Minibinder mutations against an acetyltransferase-like protein

The target is an acetyltransferase-like protein from Rhodobacterales.

Target sequence: MDEIVLRFATRADTEAVTCLVAEAFAIYTPKIGKPPAPVFYDYGALIETGLVSVAIAGAEVLGMVYLYAQDGGTAMLDVLAVAEAAQGRGLARLLITRAEEQARRMGAQRIDVYTNVVMEGPLVLYPKLGFSETHRGESDGYQRVHFSKEL

Starting binder sequence: NFFMSPEERRKYYKKSLKDAERQLKESLEELKKGKQSKNDRKALIKWIEILELMIKRLKAKLA

This is the structural model for those sequences.
């Protein structure tokens, strides 16, 4: 029985994280008309920032989260990816909880996140975790819904 | 604790591999047409590289 371990990613995780994000977001490309922006990030560089965490079961990377500090005492939860095979098993909640803990350690009083308007799973999940929708709008060529949670 | 059974995992990898191979073929054909803007061509090349990496890793998991 493989137990879930949460840890910071290392350079050795770069290929697994890159593929995880691409696989997790692949279902949204037809709906959006292009791959979501996180598919194209340089995860080797992001992992070097020390701000990427992974969820591991045995040898498999099943999830990841990346957040960064913003001006004004907030943090942005920029990428959250969960393998399709691991969805519906509470892994997204574990990763978001870890991100909230990390945001508090960075001194943030609020955590922000956005997702594409067509991503029905996240649109339901964030309110259940205590996030409130703040606004909707177009940015970077994507139609997005924005959420925040006071920490 | 939660986990995917070995049998469920293999089925998922096989489906993912088939989907990735189809997407790679389509993306290579699109690249060959040469009708993309400079930025779209760069993104397409990067996507092809990602698909190749995914296929390599999935084949290794299924070996």
């Amino acid at each position: 029985m493989d137990e879930i371990v949460l840890r910071f990613a290392t350079r050795a995780d770069t290929e697994a994280v890159t593929c995880l994000v691409a696989e997790a977001f692949a279902i949204y490309t037809p709906k959006i008309g292009k791959p979501p922006a996180p598919v194209f990030y340089d995860y080797g560089a992001l992992i070097e920032t020390g701000l990427v965490s992974v969820a591991i079961a045995g040898a498999e990377v099943l999830g990841m989260v990346y957040l960064y500090a913003q001006d004004g005492g907030t943090a942005m939860l920029d990428v959250l990816a969960v393998a399709e095979a691991a969805q519906g098993r509470g892994l997204a909640r574990l990763l978001i909880t870890r991100a909230e803990e990390q945001a508090r350690r960075m001194g943030a009083q609020r955590i922000d996140v956005y997702t594409n308007v067509v991503m029905e799973g996240p649109l339901v999940l964030y309110p259940k975790l205590g996030f409130s929708e703040t606004h909707r709008g177009e940015s970077d060529g994507y139609q997005r819904v924005h959420f925040s949670k006071e920490l | 604790n939660f986990f995917m059974s070995p049998e469920e995992r293999r089925k998922y990898y096989k489906k993912s591999l088939k989907d990735a191979e189809r997407q790679l073929k389509e993306s290579l054909e699109e690249l060959k047409k040469g009708k993309q803007s400079k930025n779209d061509r760069k993104a397409l090349i990067k996507w092809i590289e990602i698909l190749e990496l995914m296929i390599k890793r999935l084949k290794a998991k299924l070996a």

All structures and effects on binding described here are computed predictions, not laboratory measurements.

1. Binder Phe2, in the N-terminal loop, touches target Ile4, Arg89 and Leu91, while Trp47 in helix 2 rests on target Ala22, Val39 and Phe40. What does p.Phe2Leu + p.Trp47Pro do? Prediction: The variant comes out behind the starting design, which remains the current lead. It has no reliable placement on the target. Proline may disrupt the helix, but this trial cannot separate the two mutations.

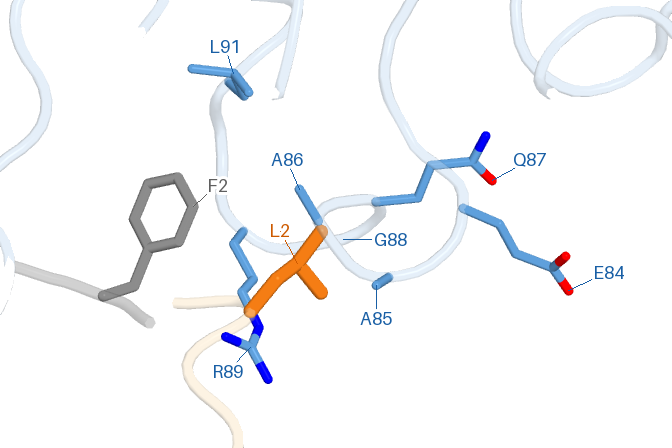
Mutation p.Phe2Leu overlaid on the earlier pose near target Arg89 and Leu91, with the old side chain gray, the new one orange and target residues blue. These views use one predicted model apiece and draw its polar contacts as dashes; the text goes by what most predictions agree on, which may be fewer bonds.

2. Binder Arg57 in helix 2 forms a salt bridge with target Glu15 and touches Ala16 and Cys19. How does p.Arg57Leu fare? Prediction: The modelled interaction gets weaker. The binder's position becomes uncertain, plausibly because leucine cannot pair with the glutamate's charge.

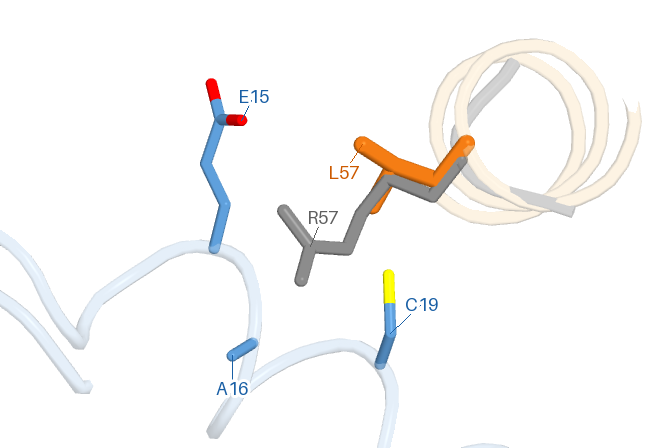
Mutation p.Arg57Leu overlaid on the earlier pose, with target Glu15, Ala16 and Cys19.

3. In binder helix 2, Ile50 touches target Val39 and Arg57 pairs with target Glu15. What follows from p.Ile50Tyr + p.Arg57Gln? Prediction: This pair falls behind the current lead. No dependable binding arrangement emerges; the lost charge, the bulkier ring or both could be responsible.

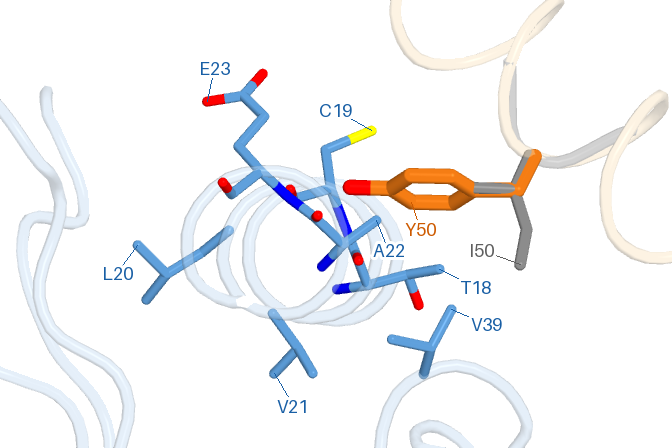
Mutation p.Ile50Tyr overlaid on the earlier pose, near target Cys19, Ala22 and Val39.

4. What happens when p.Arg57Pro alone replaces the binder's partner for target Glu15? Prediction: The modelled interaction weakens. The binder cannot be placed with confidence. Proline may distort helix 2, though loss of the salt bridge would explain the leucine result as well.

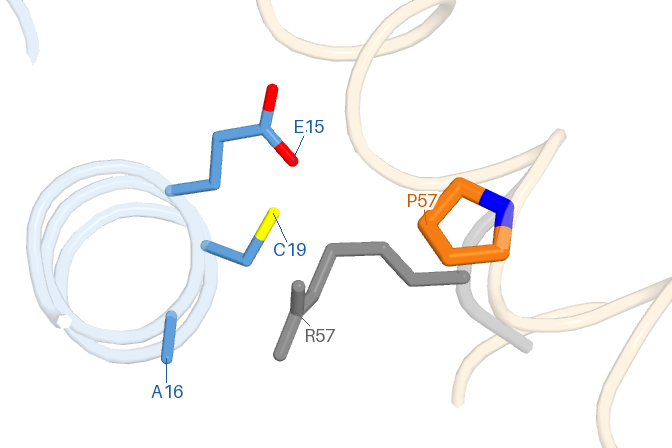
Mutation p.Arg57Pro beside target Glu15, Ala16 and Cys19.

5. Binder Trp47 covers target Ala22, Val39 and Phe40. How does p.Trp47Val compare? Prediction: Valine comes out behind. The binder finds no clear seat, which suggests that a small hydrophobic side chain cannot span this patch as the indole ring does.

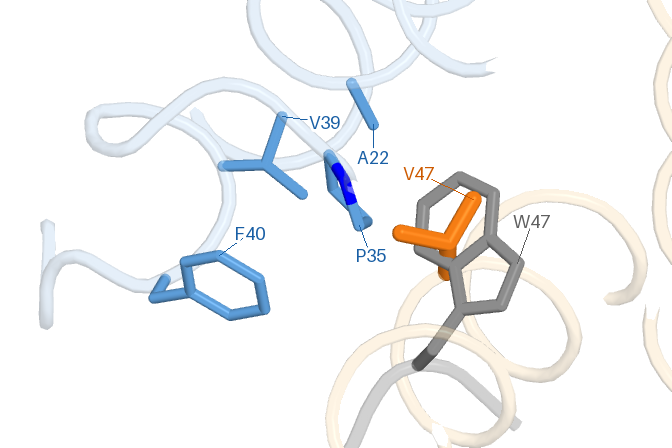
Mutation p.Trp47Val with target Ala22, Pro35, Val39 and Phe40.

6. Binder Gln23 in helix 1 has no consistent target contact, and Leu58 in helix 2 only grazes target Glu23. What does p.Gln23Tyr + p.Leu58Arg do? Prediction: The modelled interaction gets far stronger, and this variant becomes the current lead. Tyr23 rests on target Ala26, and Arg58 forms a salt bridge with target Glu23. That glutamate also gains packing from binder Tyr12 and a hydrogen bond from binder Ser16, while binder Tyr13 settles against target Glu60. Added surface and complementary charge may both help, but neither mutation is tested alone.

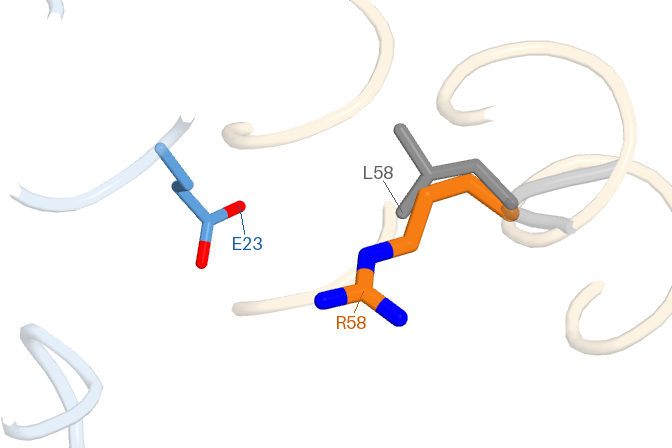
Mutation p.Leu58Arg beside target Glu23.

7. Binder Ser16 in helix 1 hydrogen-bonds to target Glu23, and Arg57 pairs with target Glu15. How does p.Ser16Arg + p.Arg57Trp fare? Prediction: It comes out behind the current lead. Arg16 touches target Glu23 and pairs with Glu84, while Trp57 lies on target Glu15, Ala16 and Cys19. These contacts apparently fail to make up for the original hydrogen bond and salt bridge. Binder Phe3 also loses its backbone hydrogen bond to target Arg89.

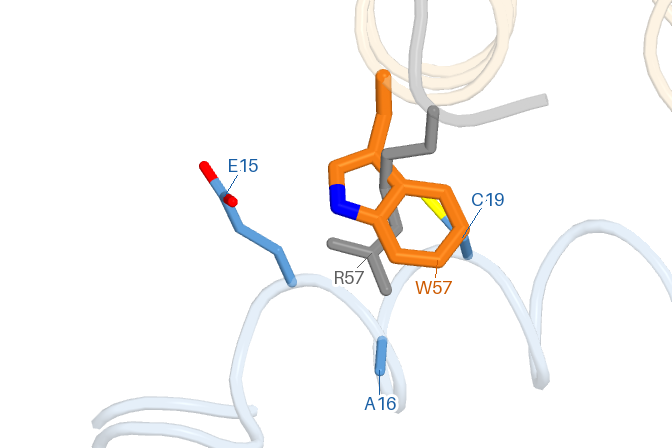
Mutation p.Arg57Trp with target Glu15, Ala16 and Cys19.

8. Binder Asp40 in helix 2 makes no lasting contact with the target. What is the effect of p.Asp40Tyr? Prediction: The modelled interaction gets weaker. Tyr40 reaches target Lys34 and binder Ile50 touches target Val39, so the contacts do not explain the decline.

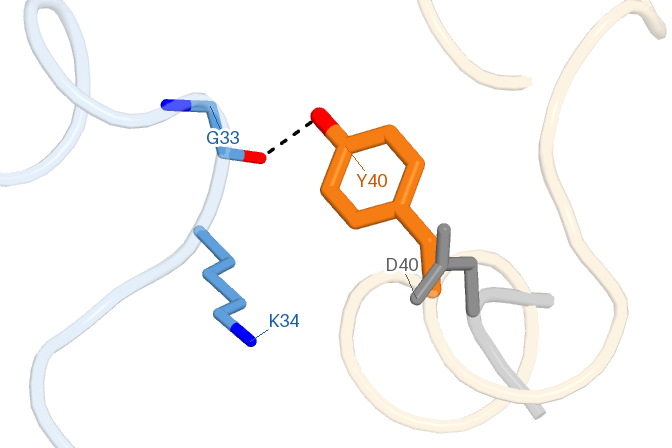
Mutation p.Asp40Tyr near target Gly33 and Lys34.

9. Binder Lys46 in helix 2 lies against target Phe40. What does p.Lys46Met do? Prediction: The variant is about level with the current lead and is not kept. Methionine touches the same ring, suggesting that this contact needs a flexible chain more than a charge.

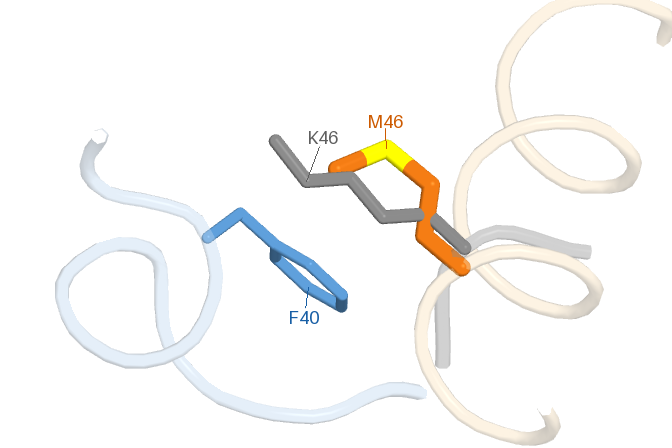
Mutation p.Lys46Met beside target Phe40.

10. Binder Asp40 still lacks a regular target partner. How does p.Asp40Glu compare? Prediction: The modelled interaction is essentially unchanged, and aspartate stays. Glu40 keeps the charge and likewise finds no partner. Binder Phe3 loses contact with target Asp2 and Glu3 at no evident cost.

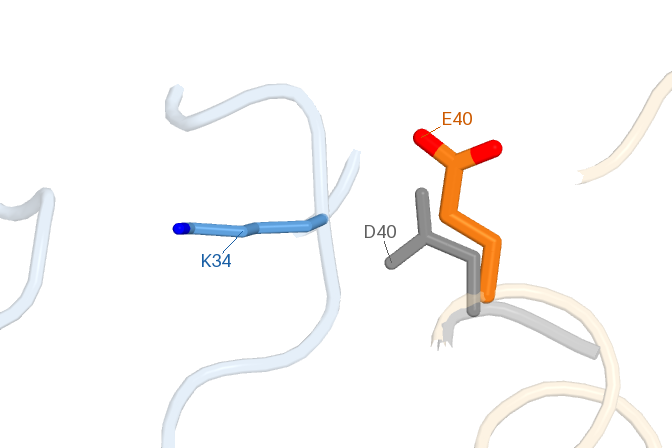
Mutation p.Asp40Glu with target Lys34.

11. Binder Tyr13 in helix 1 touches target Glu60 and hydrogen-bonds to it. What follows from p.Tyr13Phe? Prediction: The two designs finish roughly even, so tyrosine stays. Phe13 preserves the packing, and binder Arg9 gains a salt bridge to target Glu60, perhaps offsetting the missing hydroxyl.

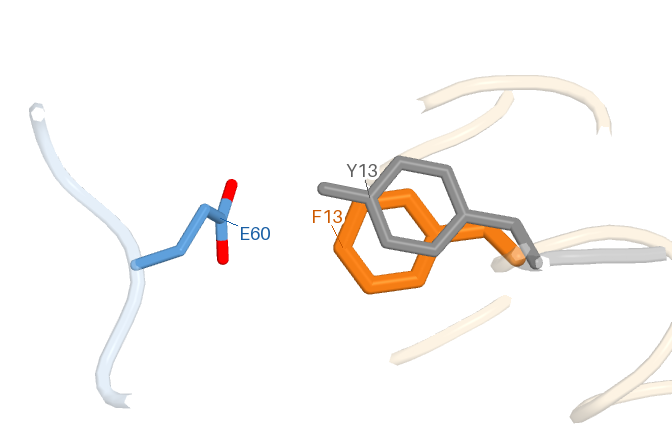
Mutation p.Tyr13Phe beside target Glu60.

12. In the current lead, loop residue Phe2 touches target Ile4 and Arg89. What does p.Phe2Ile do? Prediction: The variant comes out ahead and becomes the current lead. Ile2 keeps both contacts and adds target Gly90, Leu91 and Leu94. Backbone hydrogen bonds now join binder Ile2 to target Ile4 and binder Met4 to target Asp2. Beta-branched isoleucine favors an extended backbone, which probably helps the loop pair with the target like a strand.

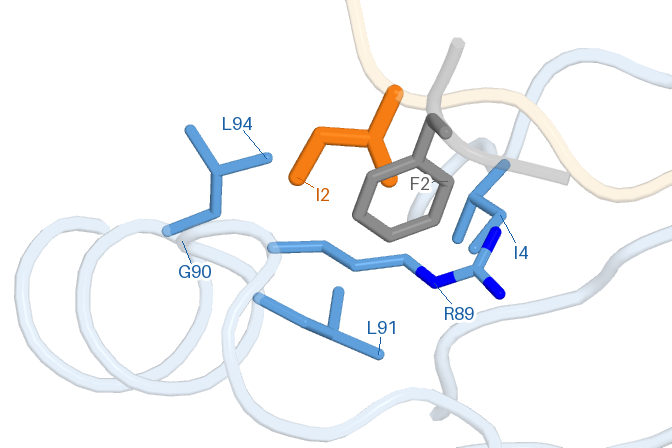
Mutation p.Phe2Ile among target Ile4, Arg89, Gly90, Leu91 and Leu94.

13. Binder Pro6 in helix 1 brushes target Met1 and Asp2, while Lys46 rests on target Phe40. How does p.Pro6Asp + p.Lys46Trp fare? Prediction: The modelled interaction gets far weaker. Asp6 puts a negative charge near target Asp2. Trp46 touches target Phe40, but binder Trp47 loses that contact. Charge repulsion, competition between the rings or both may be the cause.

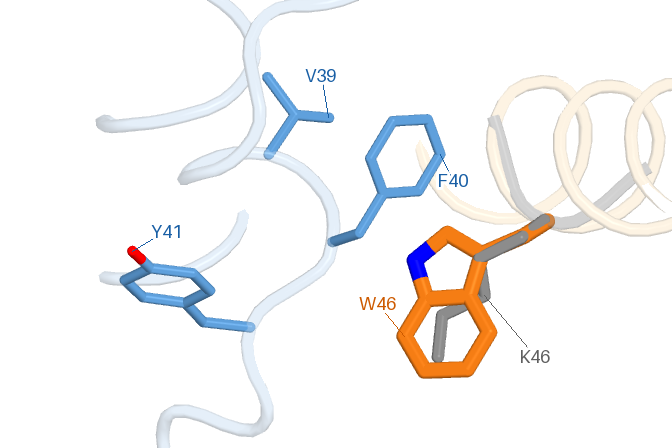
Mutation p.Lys46Trp with target Val39, Phe40 and Tyr41.

14. Binder Ser16 hydrogen-bonds to target Glu23. What does p.Ser16Arg do on its own? Prediction: It lands far behind the current lead. No trustworthy placement is found. As in trial 7, arginine seems to suit this spot less than a small hydrogen-bond donor, despite the acidic neighbors.

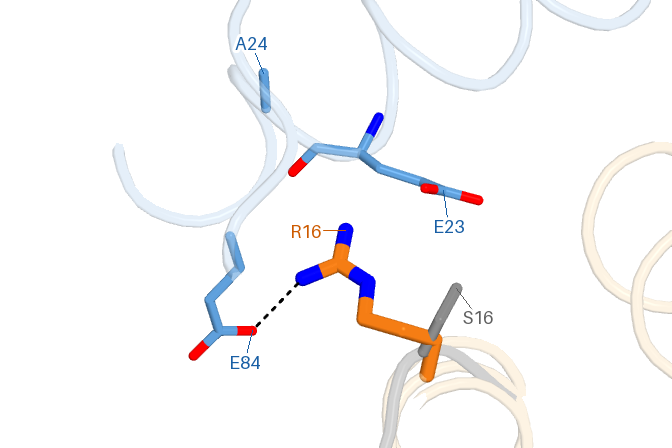
Mutation p.Ser16Arg near target Glu23, Ala24 and Glu84.

15. Binder loop residue Asn1 hydrogen-bonds to target Glu3, and Leu53 in helix 2 touches target Glu15 and Cys19. What follows from p.Asn1Phe + p.Leu53Met? Prediction: The result is a weaker modelled interaction. Phe1 touches target Glu3 without the hydrogen bond, Met53 adds target Thr18, and binder Arg58 loses a salt bridge to target Glu60. The polar losses may outweigh the added packing, though each mutation's share is unknown.

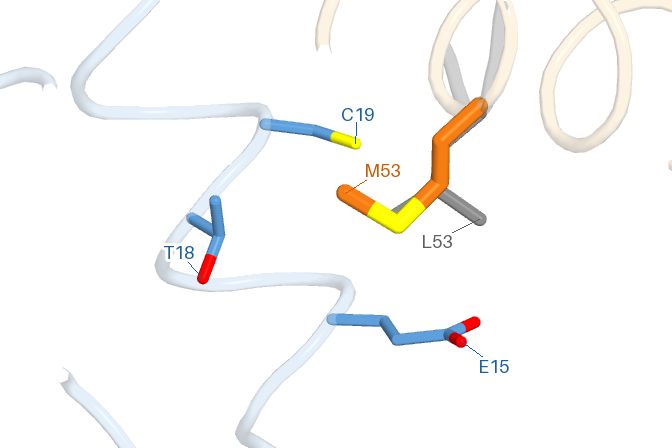
Mutation p.Leu53Met with target Glu15, Thr18 and Cys19.

16. Binder Tyr23 rests on target Ala26, and Arg58 pairs with target Glu23 and Glu60. What happens when p.Tyr23Gln + p.Arg58Leu restores the starting residues? Prediction: The variant comes out far behind. Neither residue holds a target contact, the binder shifts, and its Asn1 and Ile2 lose their hydrogen bonds to target Glu3 and Ile4. Together, Tyr23 and Arg58 appear to support a position that also suits the loop.

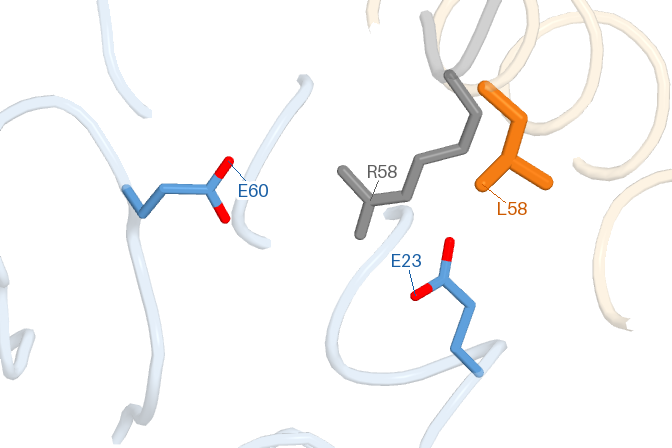
Mutation p.Arg58Leu with target Glu23 and Glu60.

The best design overall is that of trial 12. It carries p.Phe2Ile + p.Gln23Tyr + p.Leu58Arg and comes out far ahead of the start in the prediction, with a confidently modelled interface.

Final binder sequence: NIFMSPEERRKYYKKSLKDAERYLKESLEELKKGKQSKNDRKALIKWIEILELMIKRRKAKLA

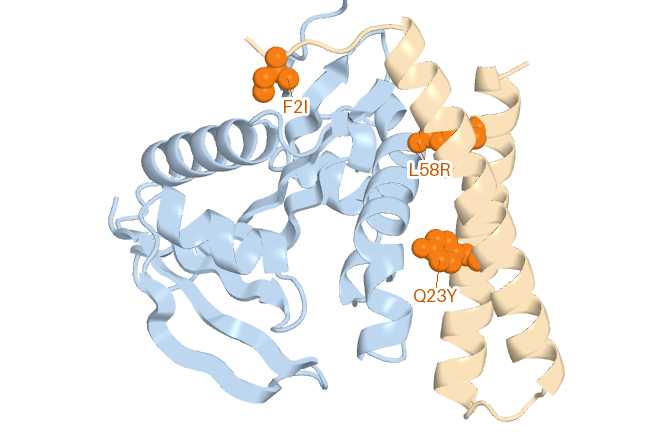
The final complex, with the target pale blue, the binder pale orange and the side chains from p.Phe2Ile + p.Gln23Tyr + p.Leu58Arg as orange spheres.

The predictions favor a binder that meets the target's glutamates with positive charges from helix 2: Arg57 for target Glu15, and Arg58 for target Glu23 and Glu60. Arg58 is tested only together with Tyr23, whose ring rests on target Ala26. They also favor small, polar Ser16 facing target Glu23, a large aromatic Trp47 over the patch around target Val39 and Phe40, and branched, hydrophobic Ile2 beside target Ile4, Leu91 and Leu94. The binder tolerates Phe13, Glu40 and Met46 without predicted gain.

The predictions argue against removing the charge at binder position 57, shrinking Trp47, putting proline at these helix contacts, or introducing Arg16 or Tyr40. The pairs Asp6 with Trp46 and Phe1 with Met53 are also disfavored.